# Reshaping a nanobody against chicken BDNF

Our target is the precursor form of the neurotrophic factor BDNF from chicken, Gallus gallus.

Target sequence: HSDPARRGELSVCDSTSEWVTAAEKKTAVDMSGATVTVLEKVPVPKGQLKQYFYETKCNPKGYTKEGCRGIDKRHWNSQCRTTQSYVRALTMDNKKRVGWRFIRIDTSCVCTLTIKRGR

Starting nanobody, numbered sequentially along the chain: QVQLVESGGGLVQAGGSLRLSCAASGRISSGYNVGWFRRAPGKEREFVATIRLSDGLPFYTDSVKGRFTISRDHAKNTVSLQMNSLRPEDTAVYYCAAYESSYFSLSADDYDYWGQGTRVTVSA

Co-folded model of the target and the binder:
């Protein structure tokens, strides 16, 4: 892998990405705000396929956990924040109904700025 | 209206096989799931397997995965449950049931139509 720091590029926020299985995730929040169970396997005509999710979140051990790189701290407060988006997953609700629903997963780490007051 | 009639139950030794059939009278739209529940003596009905008629996709309870296969035959308007590697704990009355939804349901309360049941006994 090409290392951005070797090219003089630094990420504004430190993030990590990993494949997460349904067994590791267990539950998720759907579009209606309800908690649903994420099923480990998806039925297909001749078997089953495992569900996986590629998640990206801010690195809790990263240098940028308390602020974004390259930000003028005299004028800005900055924070790296994990953001979410929806993906389709096979899930079960609390009424034992199984179907495809959109669930929220972590998909990025972005820098959020607010202007400092009084200066 | 839909009437469901099961057949194929009987007595079998552990390790053996049976094939249950569910014949539907009347028209069942492709919006239905047709599946099987079972009730062992002294217990509540439990979900076994279902097949969505629109695409033929099955869903199974964990205890029967790899042993039971649900299938449909459009020409005969039937749904079948092939039961292999039978165990004494599979002993129950098996009921065919139908549920109109794009979702599968493991809850008997969601199912609109029920057959009378067919007895399966698996001896040790």
């Amino acid at each position: 892998h090409s290392d951005p720091a070797r090219r003089g590029e630094l990420s504004v926020c430190d993030s990590t990405s990993e494949w997460v299985t349904a067994a590791e995730k267990k539950t998720a929040v759907d579009m209606s705000g309800a908690t649903v169970t994420v099923l480990e396997k998806v039925p297909v005509p001749k078997g089953q396929l495992k569900q996986y999710f590629y998640e990206t979140k801010c690195n809790p051990k990263g240098y940028t956990k308390e602020g974004c790189r390259g930000i003028d701290k005299r004028h800005w407060n900055s924070q790296c924040r994990t953001t979410q988006s929806y993906v389709r997953a096979l899930t079960m609700d609390n009424k034992k109904r199984v179907g495809w629903r959109f669930i929220r997963i972590d998909t990025s780490c972005v820098c959020t700025l607010t202007i400092k007051r009084g200066r | 209206q839909v009437q469901l009639v099961e057949s194929g139950g009987g007595l079998v030794q552990a390790g053996g096989s049976l094939r249950l059939s569910c014949a539907a009278s009347g028209r069942i739209s492709s919006g239905y799931n047709v599946g099987w529940f079972r009730r062992a003596p002294g217990k509540e009905r439990e979900f076994v397997a279902t097949i969505r008629l629109s695409d033929g996709l099955p869903f199974y309870t964990d205890s029967v995965k790899g042993r039971f296969t649900i299938s449909r035959d459009h020409a005969k308007n039937t749904v079948s449950l092939q039961m292999n590697s039978l165990r004494p704990e599979d002993t129950a009355v098996y009921y065919c049931a139908a549920y109109e939804s794009s979702y599968f349901s493991l809850s008997a309360d969601d199912y609109d139509y029920w057959g009378q049941g067919t007895r399966v006994t698996v001896s040790a």

Every structure and binding effect we discuss is a computed prediction, and none comes from a measurement.

## CDR3 and the target strand around V98

We begin with two swaps in the binder's CDR3 loop, F104L and S107V. Under this pair, predicted affinity for the target goes up. Leucine at 104 does what phenylalanine did, resting against target V98 while their backbones share a hydrogen bond. At 107, serine only grazes target K95 and K96, whereas valine settles against K96, plausibly because a lysine's long carbon stem offers a nonpolar surface.

CDR2 adjusts too. Binder P58 and F59 pick up target P43 and M92 respectively, while binder L57 leaves target V44. Back in CDR3, Y103 leaves target R97. We cannot divide the credit between the swaps, and both go into the parent sequence, our name for the best design so far.

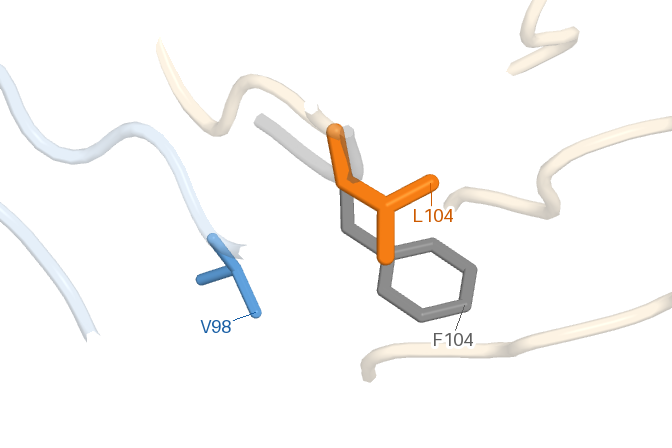
F104L beside target V98, with the old side chain in gray, the new one in orange and the target in blue. In every panel, a dashed line is a polar contact in that particular model; the text goes by what most predictions agree on, which may be fewer bonds.

If we edit this binder by P58L and L106V, it is expected to bind much less strongly. Leucine at 58 still touches target P43. Valine at 106 leans on target K96 but lacks the backbone hydrogen bond that leucine made there. Losing that bond may loosen CDR3, or losing proline's rigidity may unsettle CDR2. We keep neither swap.

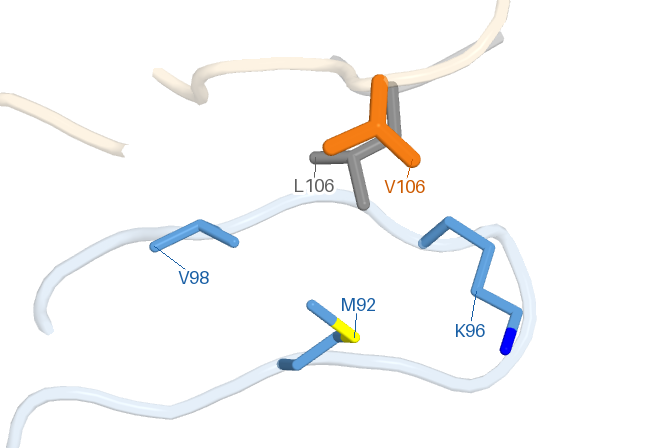
L106V among target M92, K96 and V98.

Now take L104I with V107S. Per the model, binding moves downward relative to the parent sequence. Isoleucine keeps the backbone bond to target V98 but loses the packing against it, and serine again only brushes target K95 and K96. The CDR2 contacts from P58 to target P43 and from F59 to target M92 disappear, while L57 reaches target V44 and P45. The interface drifts back toward its starting arrangement, and the parent sequence stands.

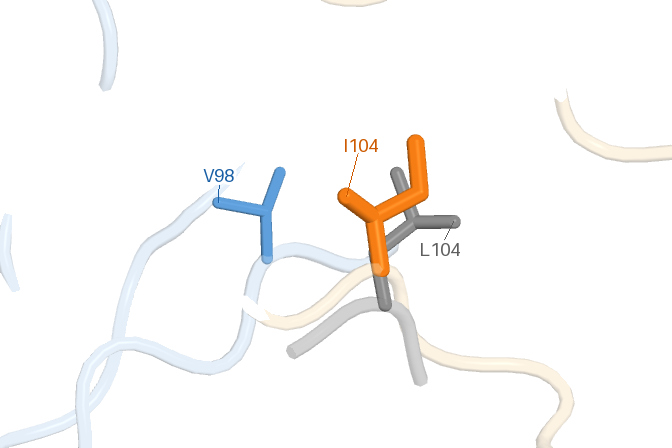
L104I next to target V98.

As a variant of the parent sequence, Y103F is predicted to be about an equally effective binder. Both rings lie against target V98, G99 and R101. The swap removes only tyrosine's hydroxyl, so we can infer that this group contributes little here. We stay with tyrosine.

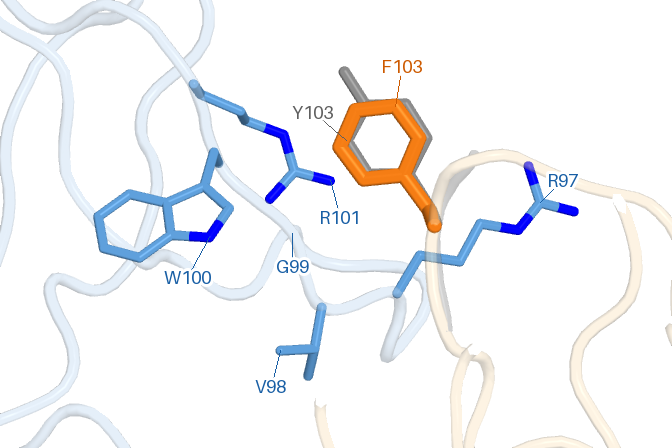
Y103F along the target strand from R97 to R101.

## CDR2 near target P43, and its CDR3 neighbours

Our next mutant combines P58T and L104F, and its computed affinity goes sharply down. In the parent sequence, P58 meets target P43 and L104 holds target V98. After the swaps, the model cannot place the binder with confidence, so we have no new contacts to read. The starting design did dock with F104, which casts some suspicion on the loss of proline without isolating it. Both swaps are dropped.

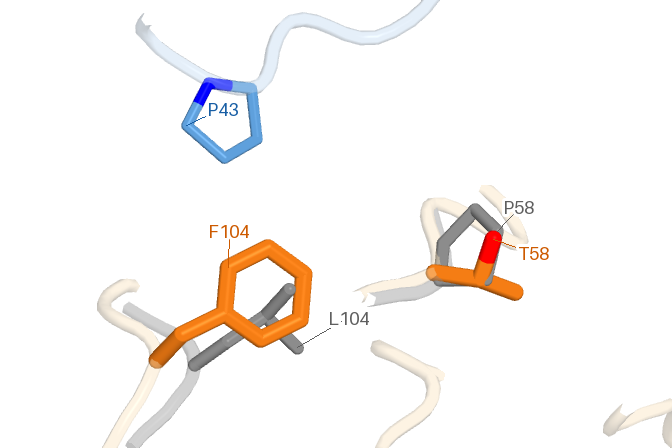
L104F and P58T with target P43, the old binder laid onto the new pose.

Suppose we make L57F alone. The binder should then, by prediction, hold on about as strongly. Leucine touches target P43 and L90, and the larger ring extends that patch to V42 and W100. Binder K65 also reaches target Q48, but binder L104 loses its packing against target V98. Gains in one place may be offset in another, and we keep L57.

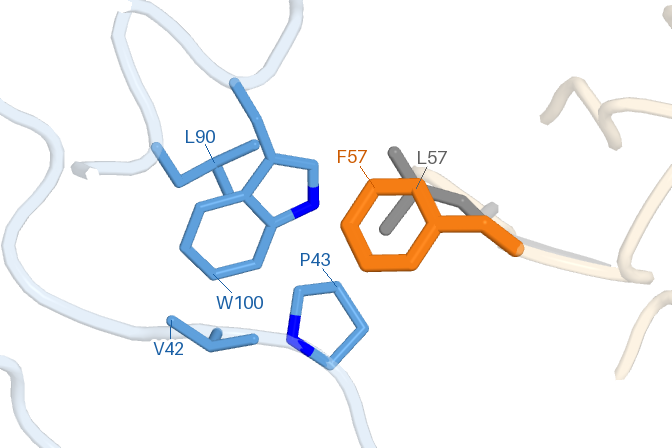
L57F amid target V42, P43, L90 and W100.

What about V107E? Modelled binding moves slightly downward. You might expect a negative charge to be welcome beside target K95 and K96, yet glutamate simply lies against K96, as valine did, and no salt bridge appears. It may pay for shedding some water without getting a charge pair in return. Valine stays.

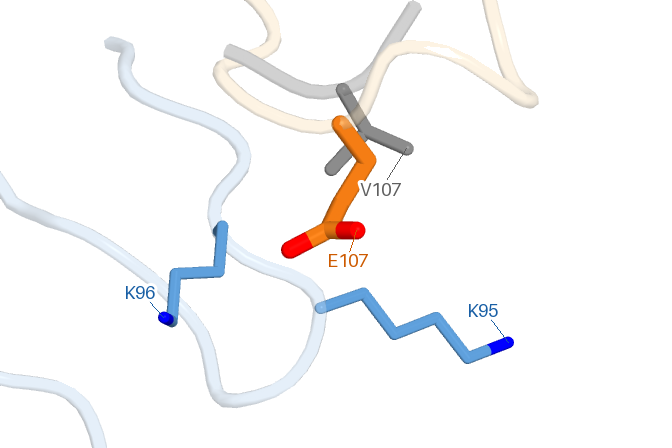
V107E near target K95 and K96.

The mutant carrying Y103D and L106Y is a far weaker binder in the prediction. It has no reliable docked structure, where the parent sequence sets Y103 against target V98, G99 and R101 and bonds L106 to the backbone of target K96. Aspartate trades a broad ring for a short charged group, and tyrosine adds bulk at 106. Either could disturb the fit, and we discard both.

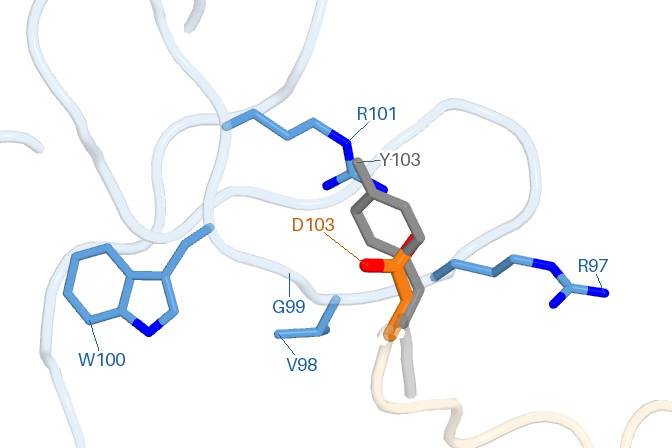
Y103D with target R97, V98, G99, W100 and R101.

Let's put L57F and Y103F together. Under these swaps, predicted affinity holds roughly steady. Binder F103 keeps tyrosine's contacts, and F57 adds target W100 to P43 and L90. Meanwhile, binder P58 slips off target P43, and binder L104 no longer nestles against target V98. Two roughly neutral swaps remain neutral in combination, so the parent sequence is unchanged.

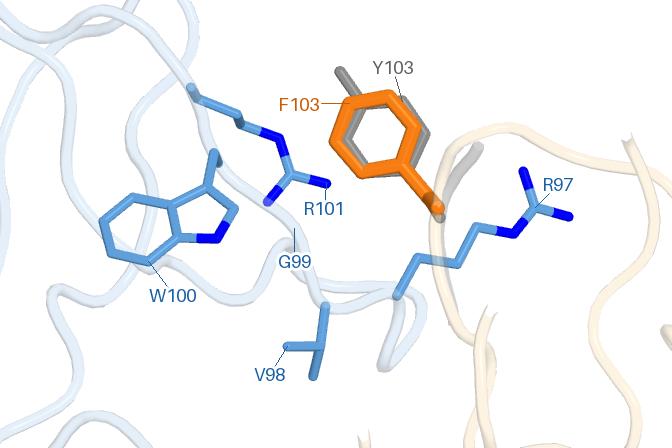
Y103F in the double mutant, beside target residues R97 through R101.

If we edit CDR2 by D55S, the binder is predicted to bind slightly more strongly. Neither aspartate nor serine makes a lasting contact with the target, so the contacts do not explain this result. Removing a charge might alter the loop's preferred shape, but that is conjecture. D55S joins the parent sequence.

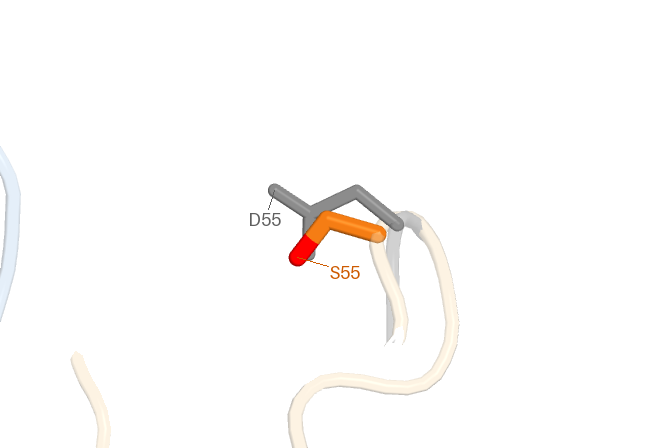
D55S, with no target residue near enough to be drawn.

## CDR3 beside target K96, R97 and V98

We return to CDR3 with V107W, and per the model, binding moves far downward. Valine fits against target K96, while the tryptophan mutant yields no trustworthy placement. A reasonable inference is that this spot has too little room for a large, rigid ring system. Glutamate, which cost much less, can bend out of the way. We keep valine.

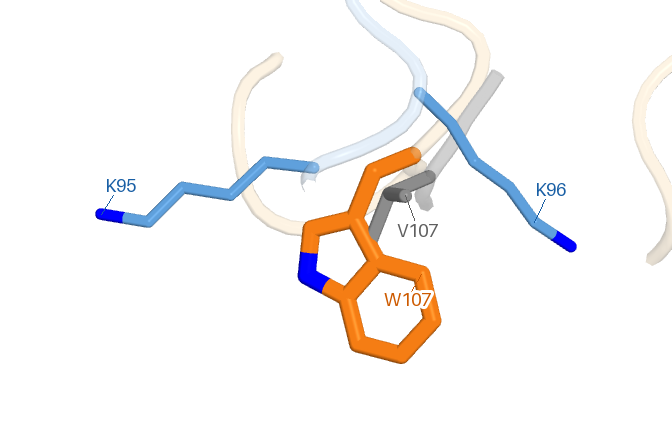
V107W alongside target K95 and K96.

Next comes L104Y, which is computed to be a weaker binder than the parent sequence. Tyrosine preserves both the backbone bond and the packing with target V98, so we have to look farther away. In CDR2, L57 loses target L90, P58 loses target P43, and F59 loses target M92. Instead, binder L57 meets target V44 and P45, and binder Y103 meets target R97.

This resembles the starting interface, which also had a ring at 104. An aromatic side chain here may shift how CDR2 sits on the target. Leucine stays.

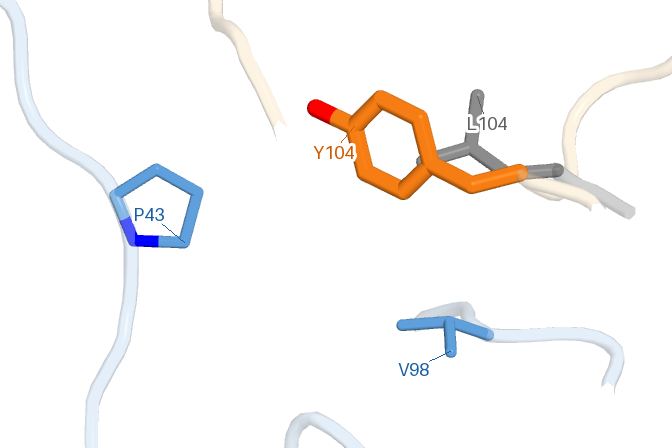
L104Y with target P43 and V98.

Under V107Y, predicted affinity goes steeply down. In place of valine's contact with target K96, we get a complex too uncertain to interpret. Tyrosine and tryptophan have now each been tried alone at 107 with the same result, which strengthens the case for a size limit. The swap is set aside.

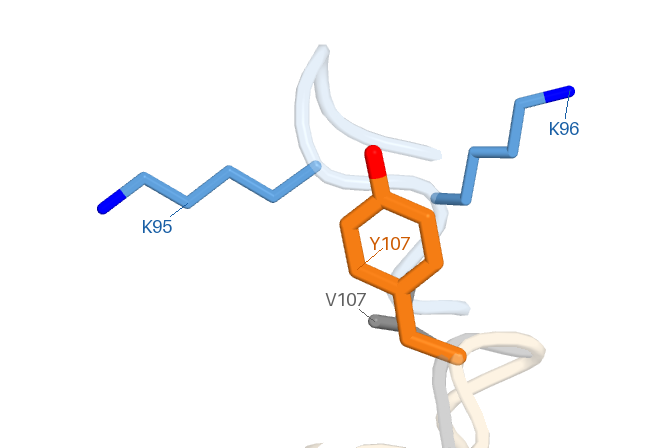
V107Y close to target K95 and K96.

If we introduce D110W, the binder is expected to bind far less strongly. Aspartate forms a salt bridge with target R97. Tryptophan can lie against that arginine, but it has no negative charge to pair with it. Nearby, binder Y103 and L104 lose their packing with target V98, and binder V107 loses target K96, although L106 moves in against that lysine. The salt bridge probably helps position the whole loop, though the added bulk could also matter. We retain D110.

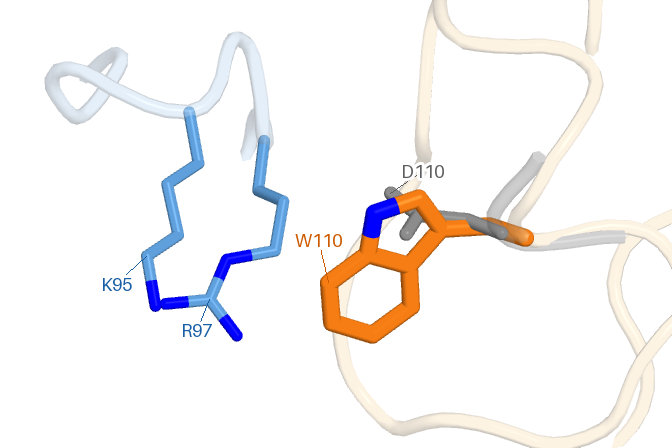
D110W facing target K95 and R97.

Now combine L104Y and V107Y. Relative to the parent sequence, modelled binding moves a long way downward. No dependable structure emerges to show what becomes of the contacts with target V98 and K96. Each ring was unfavourable alone, and there is no sign that one compensates for the other. Neither is carried forward.

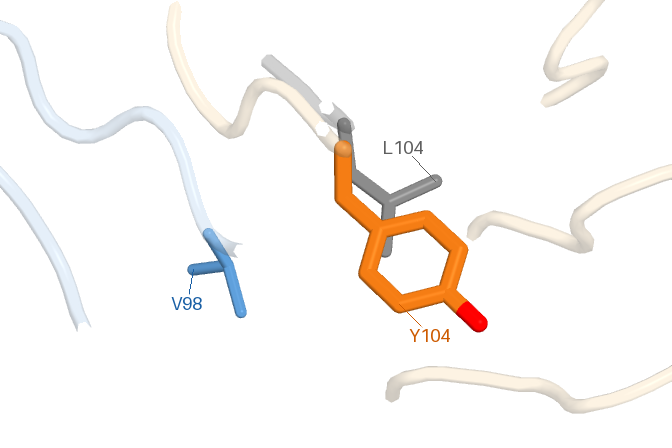
L104Y in the double mutant, beside target V98.

## The nonpolar contacts from target V98 to L90

As a variant of the parent sequence, Y103M is predicted to be a slightly stronger binder. Methionine touches the same target residues as tyrosine, V98, G99 and R101, so the contacts alone do not account for the gain. Its flexible, nonpolar chain may follow the surface more closely where the target's glycine leaves room. Together with Y103F, this suggests that neither the hydroxyl nor the ring is needed. Y103M enters the parent sequence.

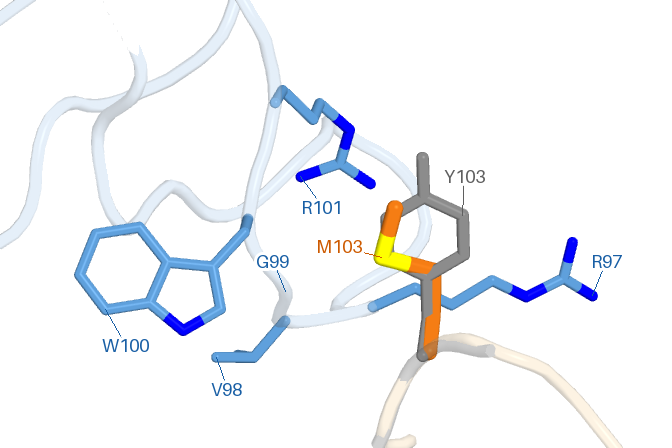
Y103M against the target stretch from R97 to R101.

Try methionine one position along. Under L104M, computed affinity holds about steady. The backbone bond and the packing with target V98 both survive, although binder L57 loses touch with target L90. Methionine is close to leucine in size and greasiness, which probably lets it fill the same role. With no clear gain, we keep leucine.

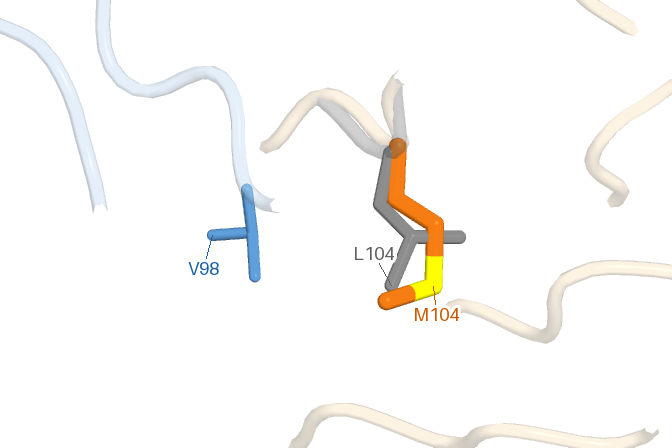
L104M adjacent to target V98.

If we make L57I and S105Q together, we get a binder predicted to bind much less strongly. In the parent sequence, L57 rests on target P43 and L90, and S105 only skims target K96 and R97. The mutant cannot be docked with any certainty. Isoleucine branches closer to the backbone than leucine, and glutamine needs more space than serine, so either might distort its loop. We take neither forward.

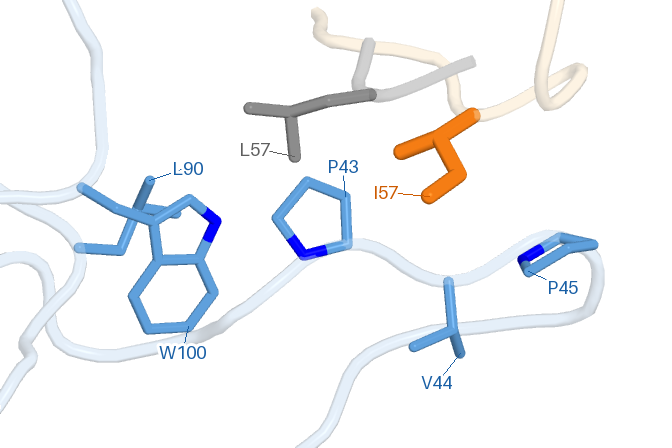
L57I with target P43, V44, P45, L90 and W100.

Consider L104Q with D110E. Per the model, binding moves downward. Glutamate preserves the salt bridge to target R97, and glutamine preserves the backbone bond to target V98 while losing leucine's packing there. Binder M103 also leaves V98, as binder L106 closes in on target K96 and V98. In CDR2, L57 gives up target L90, and F59 trades target M92 for L90. A polar amide may suit the target's valine poorly, or the longer acid may displace the loop. The parent sequence stands.

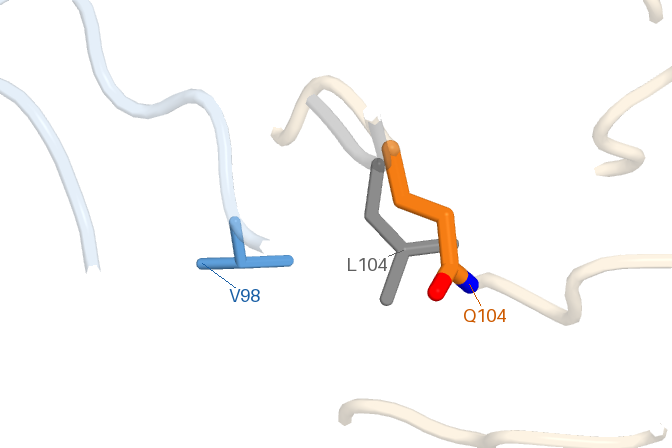
L104Q by target V98.

## The whole interface

That leaves us with the best design overall, carrying D55S, Y103M, F104L and S107V. It is predicted to bind far better than the starting nanobody, and the model is moderately confident in its interface.

Final sequence: QVQLVESGGGLVQAGGSLRLSCAASGRISSGYNVGWFRRAPGKEREFVATIRLSSGLPFYTDSVKGRFTISRDHAKNTVSLQMNSLRPEDTAVYYCAAYESSMLSLVADDYDYWGQGTRVTVSA

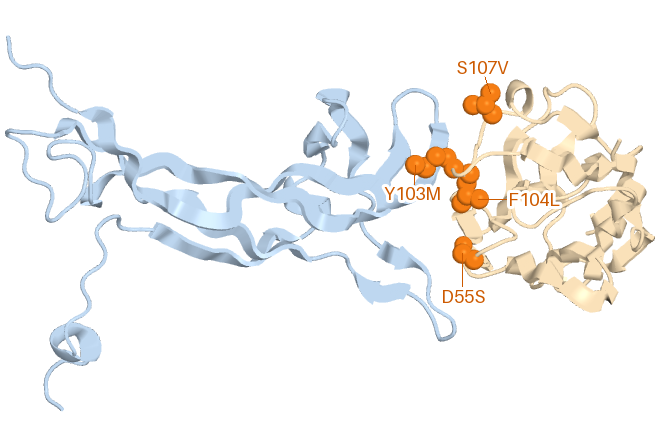
The final complex, with the target in pale blue, the binder in pale orange and the side chains that differ from the start as orange spheres.

So what does this target want from a binder? The predictions favour a CDR3 that runs along the target strand from K96 to R101, held by backbone hydrogen bonds from binder 104 to target V98 and from binder 106 to target K96. They also favour an acid at 110, here aspartate, paired with target R97.

Around those anchors, they favour nonpolar side chains of modest size on the binder: leucine or methionine at 104, and compact valine at 107. At 103, methionine has a slight edge over tyrosine, which phenylalanine roughly matches. In CDR2, L57, P58 and F59 cover the target's nonpolar L39, P43, L90, M92 and V98. A bigger ring at 57 brings no net gain, and serine at 55 helps slightly without a steady contact.

The predictions argue most clearly against large rings at 107 and tryptophan at 110, then against tyrosine at 104, and mildly against glutamate at 107. They also suggest caution in replacing binder P58, S105 or L106, and in using aspartate at 103 or isoleucine at 57, although those swaps appear only in pairs. Overall, they favour side chains that fit the target strand while letting both binder loops stay seated.